Designing a minibinder against a cytochrome P460 domain-containing protein

A loop methionine, flanked by glycines and small polar residues, is the landmark of this site on the cytochrome P460 domain-containing protein from Enhygromyxa salina. The binder is a 73-residue miniprotein with three helices. All structures and effects described here are computed, and none is measured.

Target sequence: MSLRPCLPPRLSLVCSFCLFGLAACAEDEEPETFDPDAVIAEAVDYEANYVRLDLDGVPTAHDSGGMVVARMWANEAGAEVFRTLDPDDPTQMVEMPRGAVFVKENYDLDGNPLDFMQVLAKFEDGYYPDGNDWFSALIQRDGTPLQGRIGKGPEITFCVDCHSSMGKNTDFIIGLPADQLAP

Starting binder: MTDSELQKKFAELFPKYVAEVVERYKAEGKPVSEPLNGKTPVLTKAQAEEIRKLFEKEFTPEELERVLRNQFI

Here is the predicted structure of the unmutated complex.
Amino acid sequence: MSLRPCLPPRLSLVCSFCLFGLAACAEDEEPETFDPDAVIAEAVDYEANYVRLDLDGVPTAHDSGGMVVARMWANEAGAEVFRTLDPDDPTQMVEMPRGAVFVKENYDLDGNPLDFMQVLAKFEDGYYPDGNDWFSALIQRDGTPLQGRIGKGPEITFCVDCHSSMGKNTDFIIGLPADQLAP
Amino acid sequence: MTDSELQKKFAELFPKYVAEVVERYKAEGKPVSEPLNGKTPVLTKAQAEEIRKLFEKEFTPEELERVLRNQFI
């Protein structure tokens, strides 16, 4: 229920005449929060819901020995900013919009699908400060979380460490060279 | 084998197989990229295929997929 925009917390002290309507007004502009289950459900259907980012598969070299090739997808909010990233410009400074979602779906070297995907979603301010508010999930292609690697904290710290070191200035997201971007 | 046992076996073999392939490329005078952030070098598809063949001597395809998914996130 939204009656009108409200000012920050000092207004709650003033406004008895703005009964629960004013509280609802202030709370109608409450910070957007995000639902992990909704994100995963949307991401499972990435072909219908998202746009392709990469042209022809992206090798995942470091911890897989290059044995995994990812296809990358994003919702429109994420894709719009992702396409501006320049991996050869170490001075670029970028912040991903809240609600950006990225998906990597994985293949072997012969082009056979592997049954695991990674989902990254930029959640609300304060969701996970040590991880720049990124929700992370490792899921099977049907959406089943693998080994509890979902959300925030120690189960996903390994990937946060790599992304934070390589994507430090670009909000933990590493761009593609222009010749590897989908049109 | 359990996922924990596969993971331990993979972690033991991975640096050995990467080193074996990289050292052979260097000995043959073929290019090898520098390590990314002091970690495993960026590997070409051909190098990754050679490493996969080494792993296939010790892992079934199902076992290899199980351990590879644990290297992400």

That methionine is target Met67, and binder Phe10, Ile51, Arg52, Phe55 and Leu68 start out gathered around it. Mutations are always in the binder, and the residues they touch belong to the target. Each mutant is made from and compared with the baseline, the best design so far, and its mutations carry forward only where stated.

Mutant 1. Q: Loop residue Asn37 grazes Met166, loop residue Leu43 rests on Gly65, and Glu49 in helix 2 meets Leu109. What do N37F, L43W and E49L do? A: The predicted effect is positive, and all three enter the baseline. Trp43 covers Gly65 and Gly66, Leu49 keeps Leu109, and binder Ile51 gains Gly65, while Phe37 finds no lasting partner. A flat ring probably suits the exposed glycine backbone, and leucine its nonpolar neighbor, though neither is tested alone.

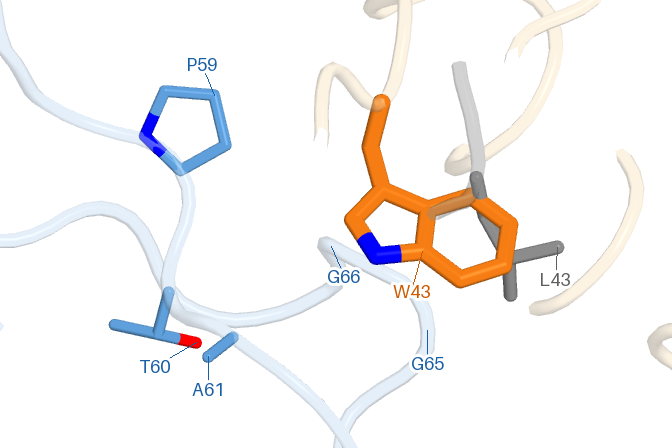
L43W beside target Pro59, Gly65 and Gly66, with the old side chain gray, the new one orange and the target blue. These views use one predicted model apiece and draw its polar contacts as dashes; the text goes by what most predictions agree on, which may be fewer bonds.

Mutant 2. Q: Phe14 in helix 1 lies along Asp63, Ser64 and Gly65, Ala48 in helix 2 touches Gly66 and Leu109, and Arg69 in helix 3 meets Phe116 and Leu146. How do F14L, A48L and R69Y fare? A: The mutant comes out far behind in the prediction. It cannot be placed reliably, so its contacts are unknown. Losing the ring at 14 or crowding position 48 could be responsible.

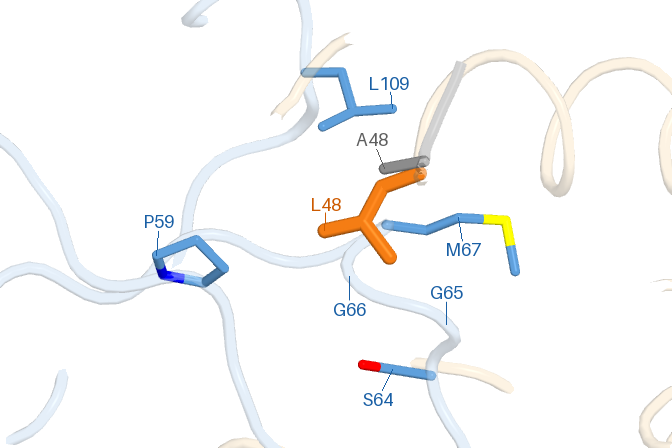
A48L overlaid on the earlier pose, near target Gly66, Met67 and Leu109.

Mutant 3. Q: Trp43 covers the glycine pair, Phe55 in helix 2 touches Met67, and the terminal Ile73 now meets Cys159 and His163. What follows from W43L, F55L and I73F? A: Predicted affinity is much lower, and no dependable arrangement emerges. Taking two rings away from the target's Gly65 to Met67 stretch may cost packing, although Phe73 could also contribute.

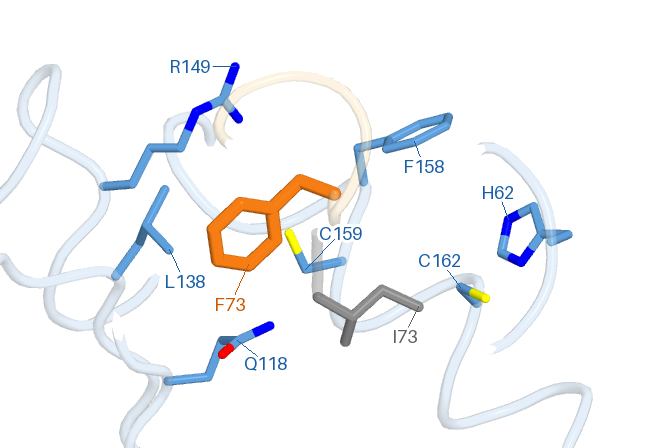
I73F overlaid on the earlier pose, near target Leu138, Phe158 and Cys159.

Mutant 4. Q: Loop residue Leu36 has no regular partner, while Phe72 in helix 3 sits among Thr60, Val68, Phe116 and Gln118. What happens with L36K and F72M? A: Predicted affinity is about the same, and the baseline stands. Lys36 remains free. Met72 moves to Leu138, Arg149 and Cys159, and its backbone hydrogen-bonds to His62, so new contacts may offset the lost ones.

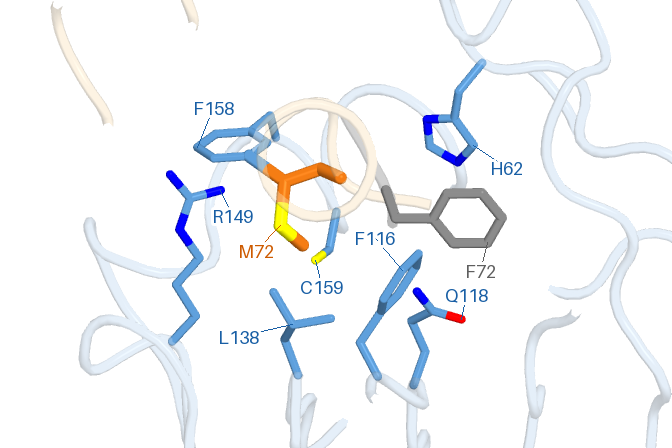
F72M with target His62, Leu138, Arg149 and Cys159.

Mutant 5. Q: Phe14 lines Asp63 to Gly65, Ala48 faces Gly66 and Leu109, and Arg69 leans on Phe116 and Leu146. What about F14Y, A48Q and R69K? A: The set is computed to be strongly unfavorable, with the binder's position uncertain. Glutamine may be too large for the alanine's space, but the two conservative mutations cannot be cleared.

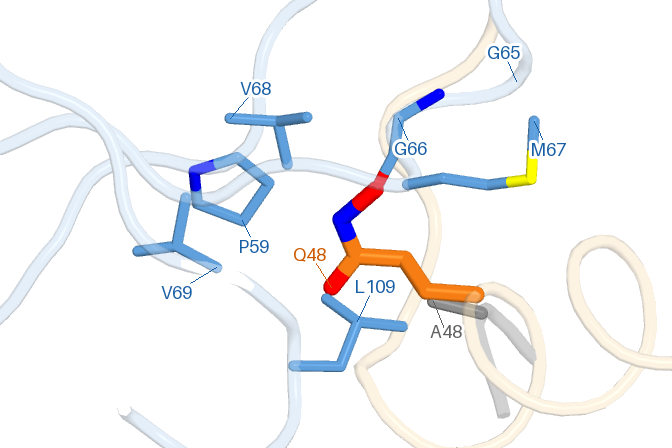
A48Q with target Gly66, Met67 and Leu109.

Mutant 6. Q: Arg52 in helix 2 touches Met67 and Leu109 and forms a salt bridge with Asp110. What if R52M joins F14M and A48G, at the positions facing Gly65 and Gly66? A: They are predicted to destabilize the complex greatly, and no trustworthy contacts can be read. Plausible costs are the lost charge, the lost ring and glycine's tendency to loosen a helix.

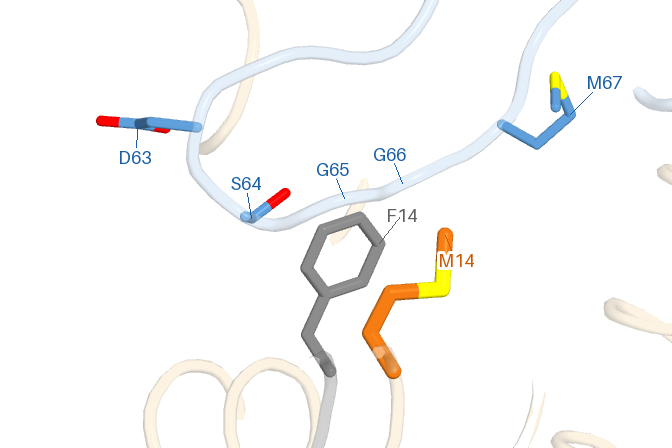
F14M beside target Asp63, Ser64 and Gly65.

Mutant 7. Q: Phe10 in helix 1 brushes Asp63 and Met67. In helix 3, Leu64 grazes Met67 and Gln71 rests on Asp63. How do F10M, L64Q and Q71L compare? A: The predicted effect is strongly negative, leaving the placement unresolved. Gln64 might weaken the binder's own hydrophobic packing, and Leu71 might suit an aspartate poorly.

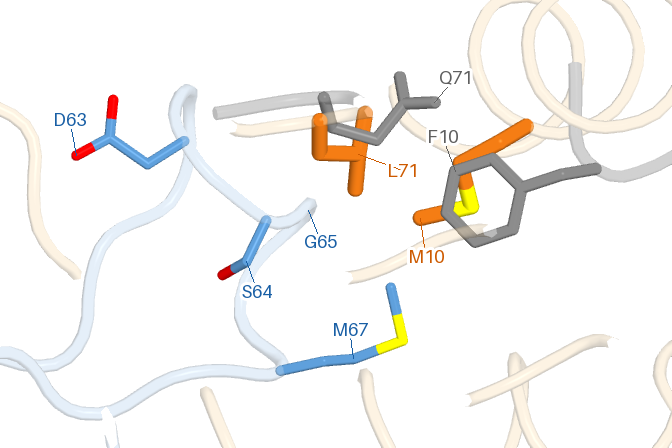
Q71L and F10M near target Asp63 and Met67.

Mutant 8. Q: Asp3 in helix 1 just reaches Gln147, Phe10 skims Asp63 and Met67, and loop residue Pro41 has no stable contact. What do D3Q, F10Y and P41M bring? A: Predicted affinity is lower. The binder sits differently: Gln3 meets Pro87 and hydrogen-bonds through its backbone to Asp88, Tyr10 lies on Pro59, and Met41 grazes Leu114. These contacts do not explain the decline.

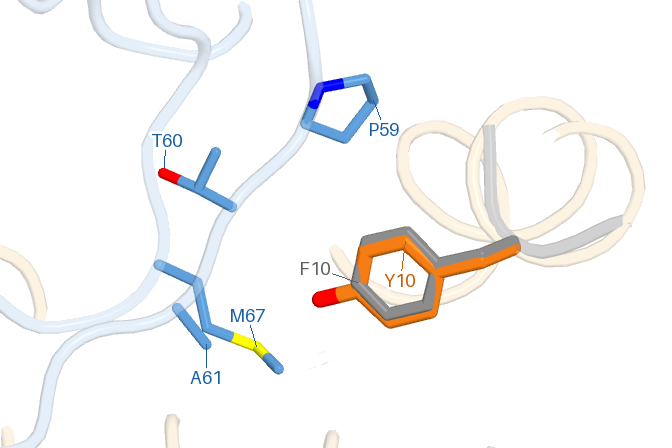
F10Y near target Pro59 and Met67, with the old binder overlaid on the new pose.

Mutant 9. Q: Lys45 in helix 2 hydrogen-bonds to the Leu109 backbone, and Phe72 contacts Thr60, Val68, Phe116 and Gln118. What is the effect of K45A with F72M? A: The pair is computed to be highly unfavorable and yields no credible binding geometry. Since F72M is tolerated in mutant 4, suspicion falls on losing Lys45, although L36K also differs between the two.

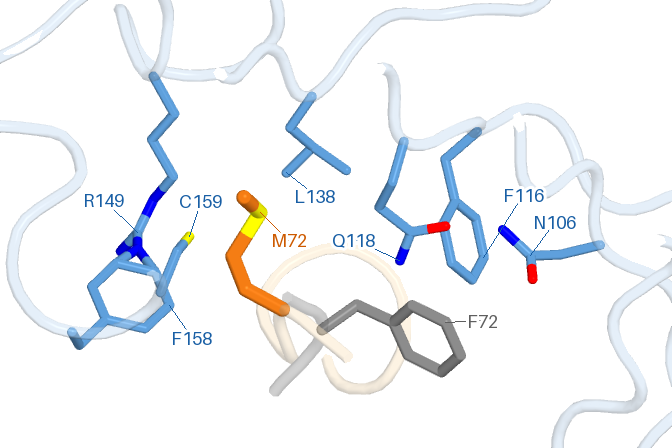
F72M with target Phe116, Gln118 and Leu138.

Mutant 10. Q: Phe10 and Leu64 both lightly touch Met67, and Ile73 meets Cys159 and His163. Where do F10V, L64Q and I73L lead? A: This mutant falls far behind in the prediction, without a reliable placement. It shares L64Q and the loss of the ring at 10 with mutant 7, so either could be the cause.

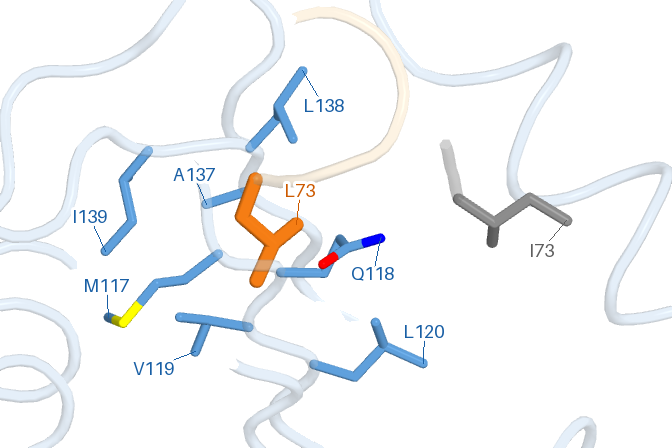
I73L overlaid on the earlier pose, near target Gln118, Ala137 and Leu138.

Mutant 11. Q: In helix 2, Leu49 touches Leu109 and Ile51 touches Gly65 and Met67, while Ile73 lies by Cys159 and His163. What comes of L49F, I51V and I73M? A: The predicted effect is negative, and the new contacts are uncertain. All three positions stay hydrophobic, which suggests that shape matters too.

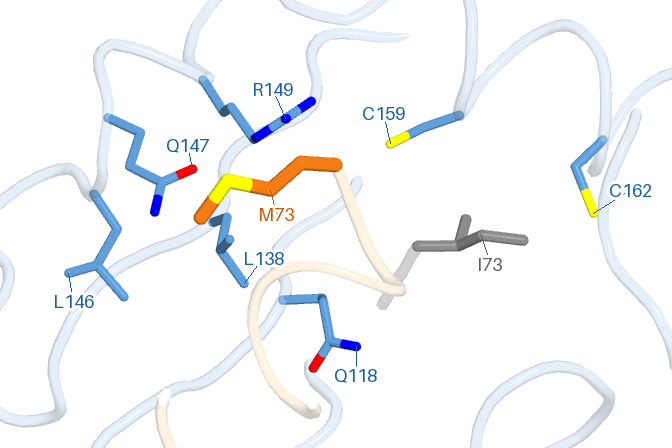
I73M overlaid on the earlier pose, near target Leu138, Arg149 and Cys159.

Mutant 12. Q: Phe37 lacks a steady partner, Lys45 bonds to the Leu109 backbone, and Leu64 skims Met67. How do F37L, K45Y and L64F turn out? A: Predicted affinity is far lower, and the binder has no convincing position. As in mutant 9, losing the lysine may matter, but so may replacing Leu64.

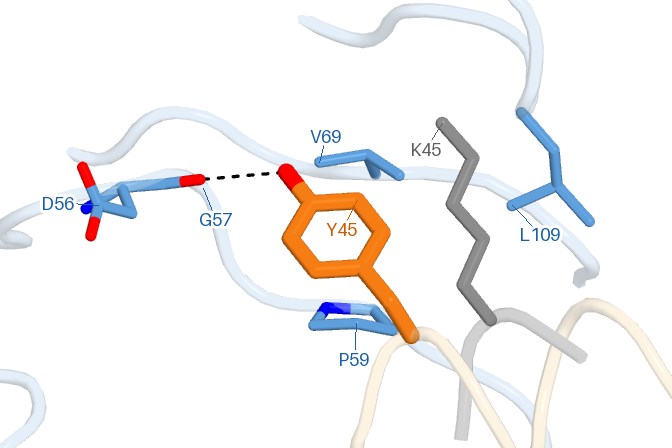
K45Y with target Asp56, Pro59 and Leu109.

Mutant 13. Q: Phe10 brushes Asp63 and Met67, Phe37 is unengaged, and loop residue Thr40 just reaches Ile174. What do F10Y, F37W and T40Q do? A: They are predicted to stabilize the complex and join the baseline. Tyr10 and Gln40 hydrogen-bond to the backbones of Asp63 and His62 respectively, and Trp37 lies against Met166 and Ile174. Firmer contacts at three marginal positions probably explain the gain. F10Y also appears in mutant 8, so any benefit from it seems to depend on context.

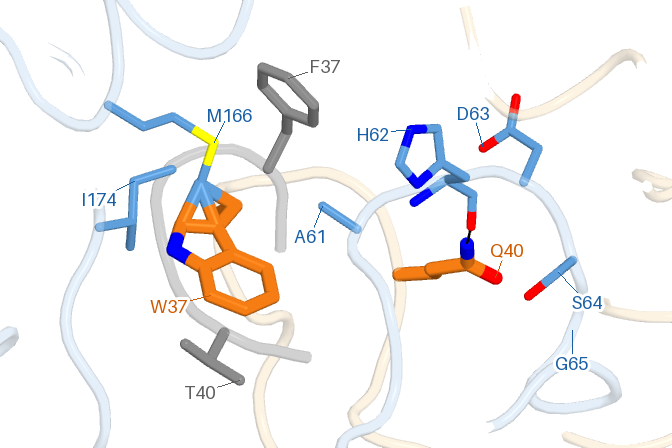
T40Q and F37W near target His62, Met166 and Ile174, with the old binder overlaid on the new pose.

Mutant 14. Q: Trp37 touches Met166 and Ile174, Phe55 touches Met67, and Phe72 sits among Thr60, His62, Val68, Phe116 and Gln118. What about W37F, F55Y and F72M? A: The combination is computed to be unfavorable. Phe37 meets Pro90, Met166 and Asn169, Tyr55 keeps Met67, and Met72 shifts to Phe158. Binder Tyr10 gains Met67, while Ile73 loses Arg149. The smaller ring at 37 or the hydroxyl at 55 may be costly, and mutant 4 cautions against blaming Met72 alone.

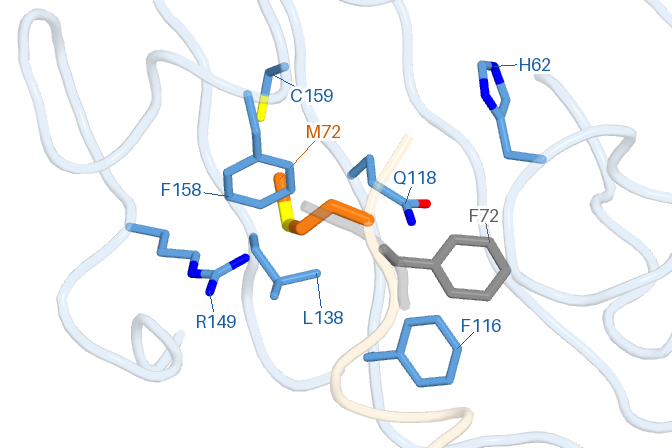
F72M with target His62, Phe116 and Phe158.

Mutant 15. Q: Pro41 makes no lasting contact, while Glu65 in helix 3 touches Leu114 and hydrogen-bonds to the Asp115 backbone. What follows from P41Y and E65K? A: The mutant comes out ahead in the prediction and becomes the baseline. Tyr41 grazes Ala61, and Lys65 keeps Leu114 without the hydrogen bond. Binder Leu68, Phe72 and Ile73 lose Val68, Gln118 and Arg149 respectively. The contacts do not explain the gain, though a positive charge may suit the surroundings of Asp115.

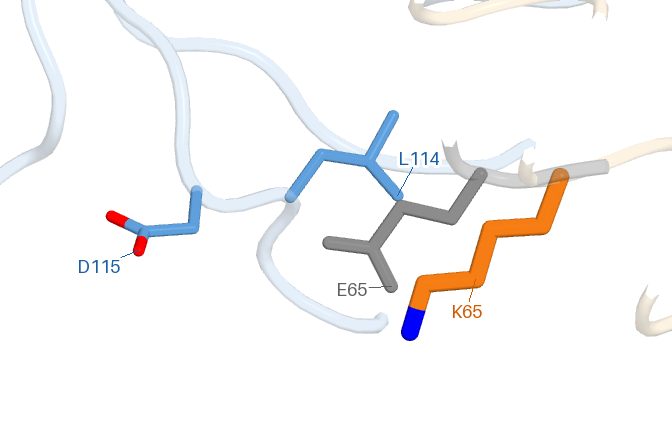
E65K beside target Leu114 and Asp115.

Mutant 16. Q: Ala48 sits against Gly66 and Leu109, and Gln71 now only skims Asp63. How do A48E and Q71F fare? A: The predicted effect is large and negative, and no reliable complex emerges. Burying a larger, charged side chain at 48 is a plausible cause, although Phe71 may share the blame.

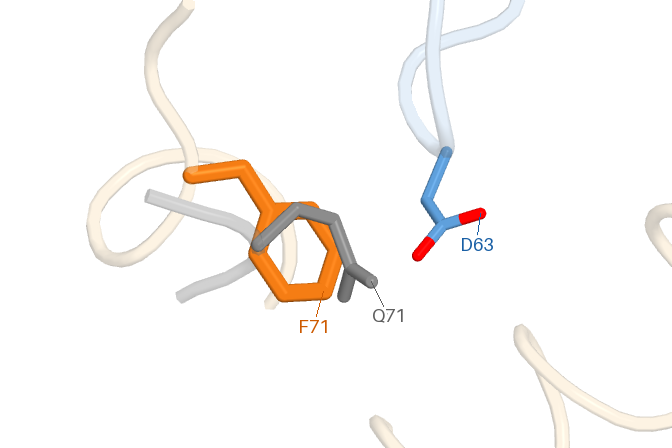
Q71F overlaid on the earlier pose, beside target Asp63.

The best design is mutant 15, whose predicted affinity is far higher than the starting binder's and whose interface is modelled with confidence. It carries F10Y, N37W, T40Q, P41Y, L43W, E49L and E65K.

Final binder: MTDSELQKKYAELFPKYVAEVVERYKAEGKPVSEPLWGKQYVWTKAQALEIRKLFEKEFTPEELKRVLRNQFI

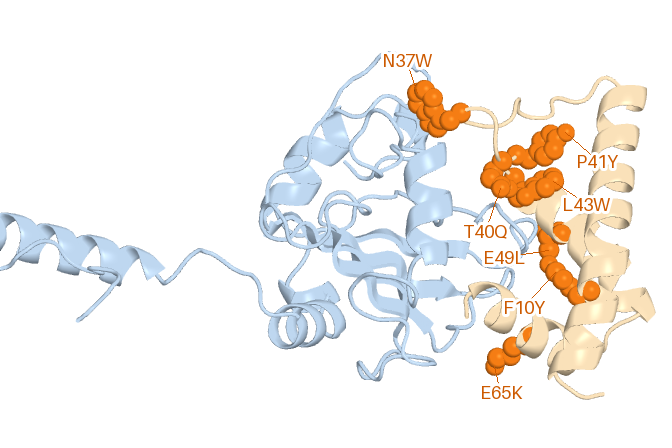
The final complex, with the target pale blue, the binder pale orange and side chains that differ from the start as orange spheres.

The predictions favor a binder that wraps the target loop from Asp63 to Met67. Binder Ile51, Phe55 and Leu68 give Met67 a hydrophobic surround, joined by Arg52, which also pairs with target Asp110. Aromatic rings at binder positions 14 and 43 cover the glycines, and Tyr10 bonds to the loop's backbone. Further out, the favored design puts Trp37 and Gln40 against target Met166, Leu49 against Leu109, and Arg69 and Phe72 against Phe116. Lysines appear to suit the acidic edges, with Lys45 ending in a salt bridge to target Asp56 and Lys65 lying beside target Leu114.

The predictions also favor keeping binder Ala48, since every mutant that enlarges or shrinks it falls far behind. Mutants replacing Phe14, Lys45, Leu64, Arg69, Gln71 or Ile73 consistently lose as well, even when the replacement is similar. Because the mutations always come in groups, these preferences are inferences from combinations. Overall, the predictions favor preserving the close fit around Met67 and adding rings and hydrogen bonds at its rim.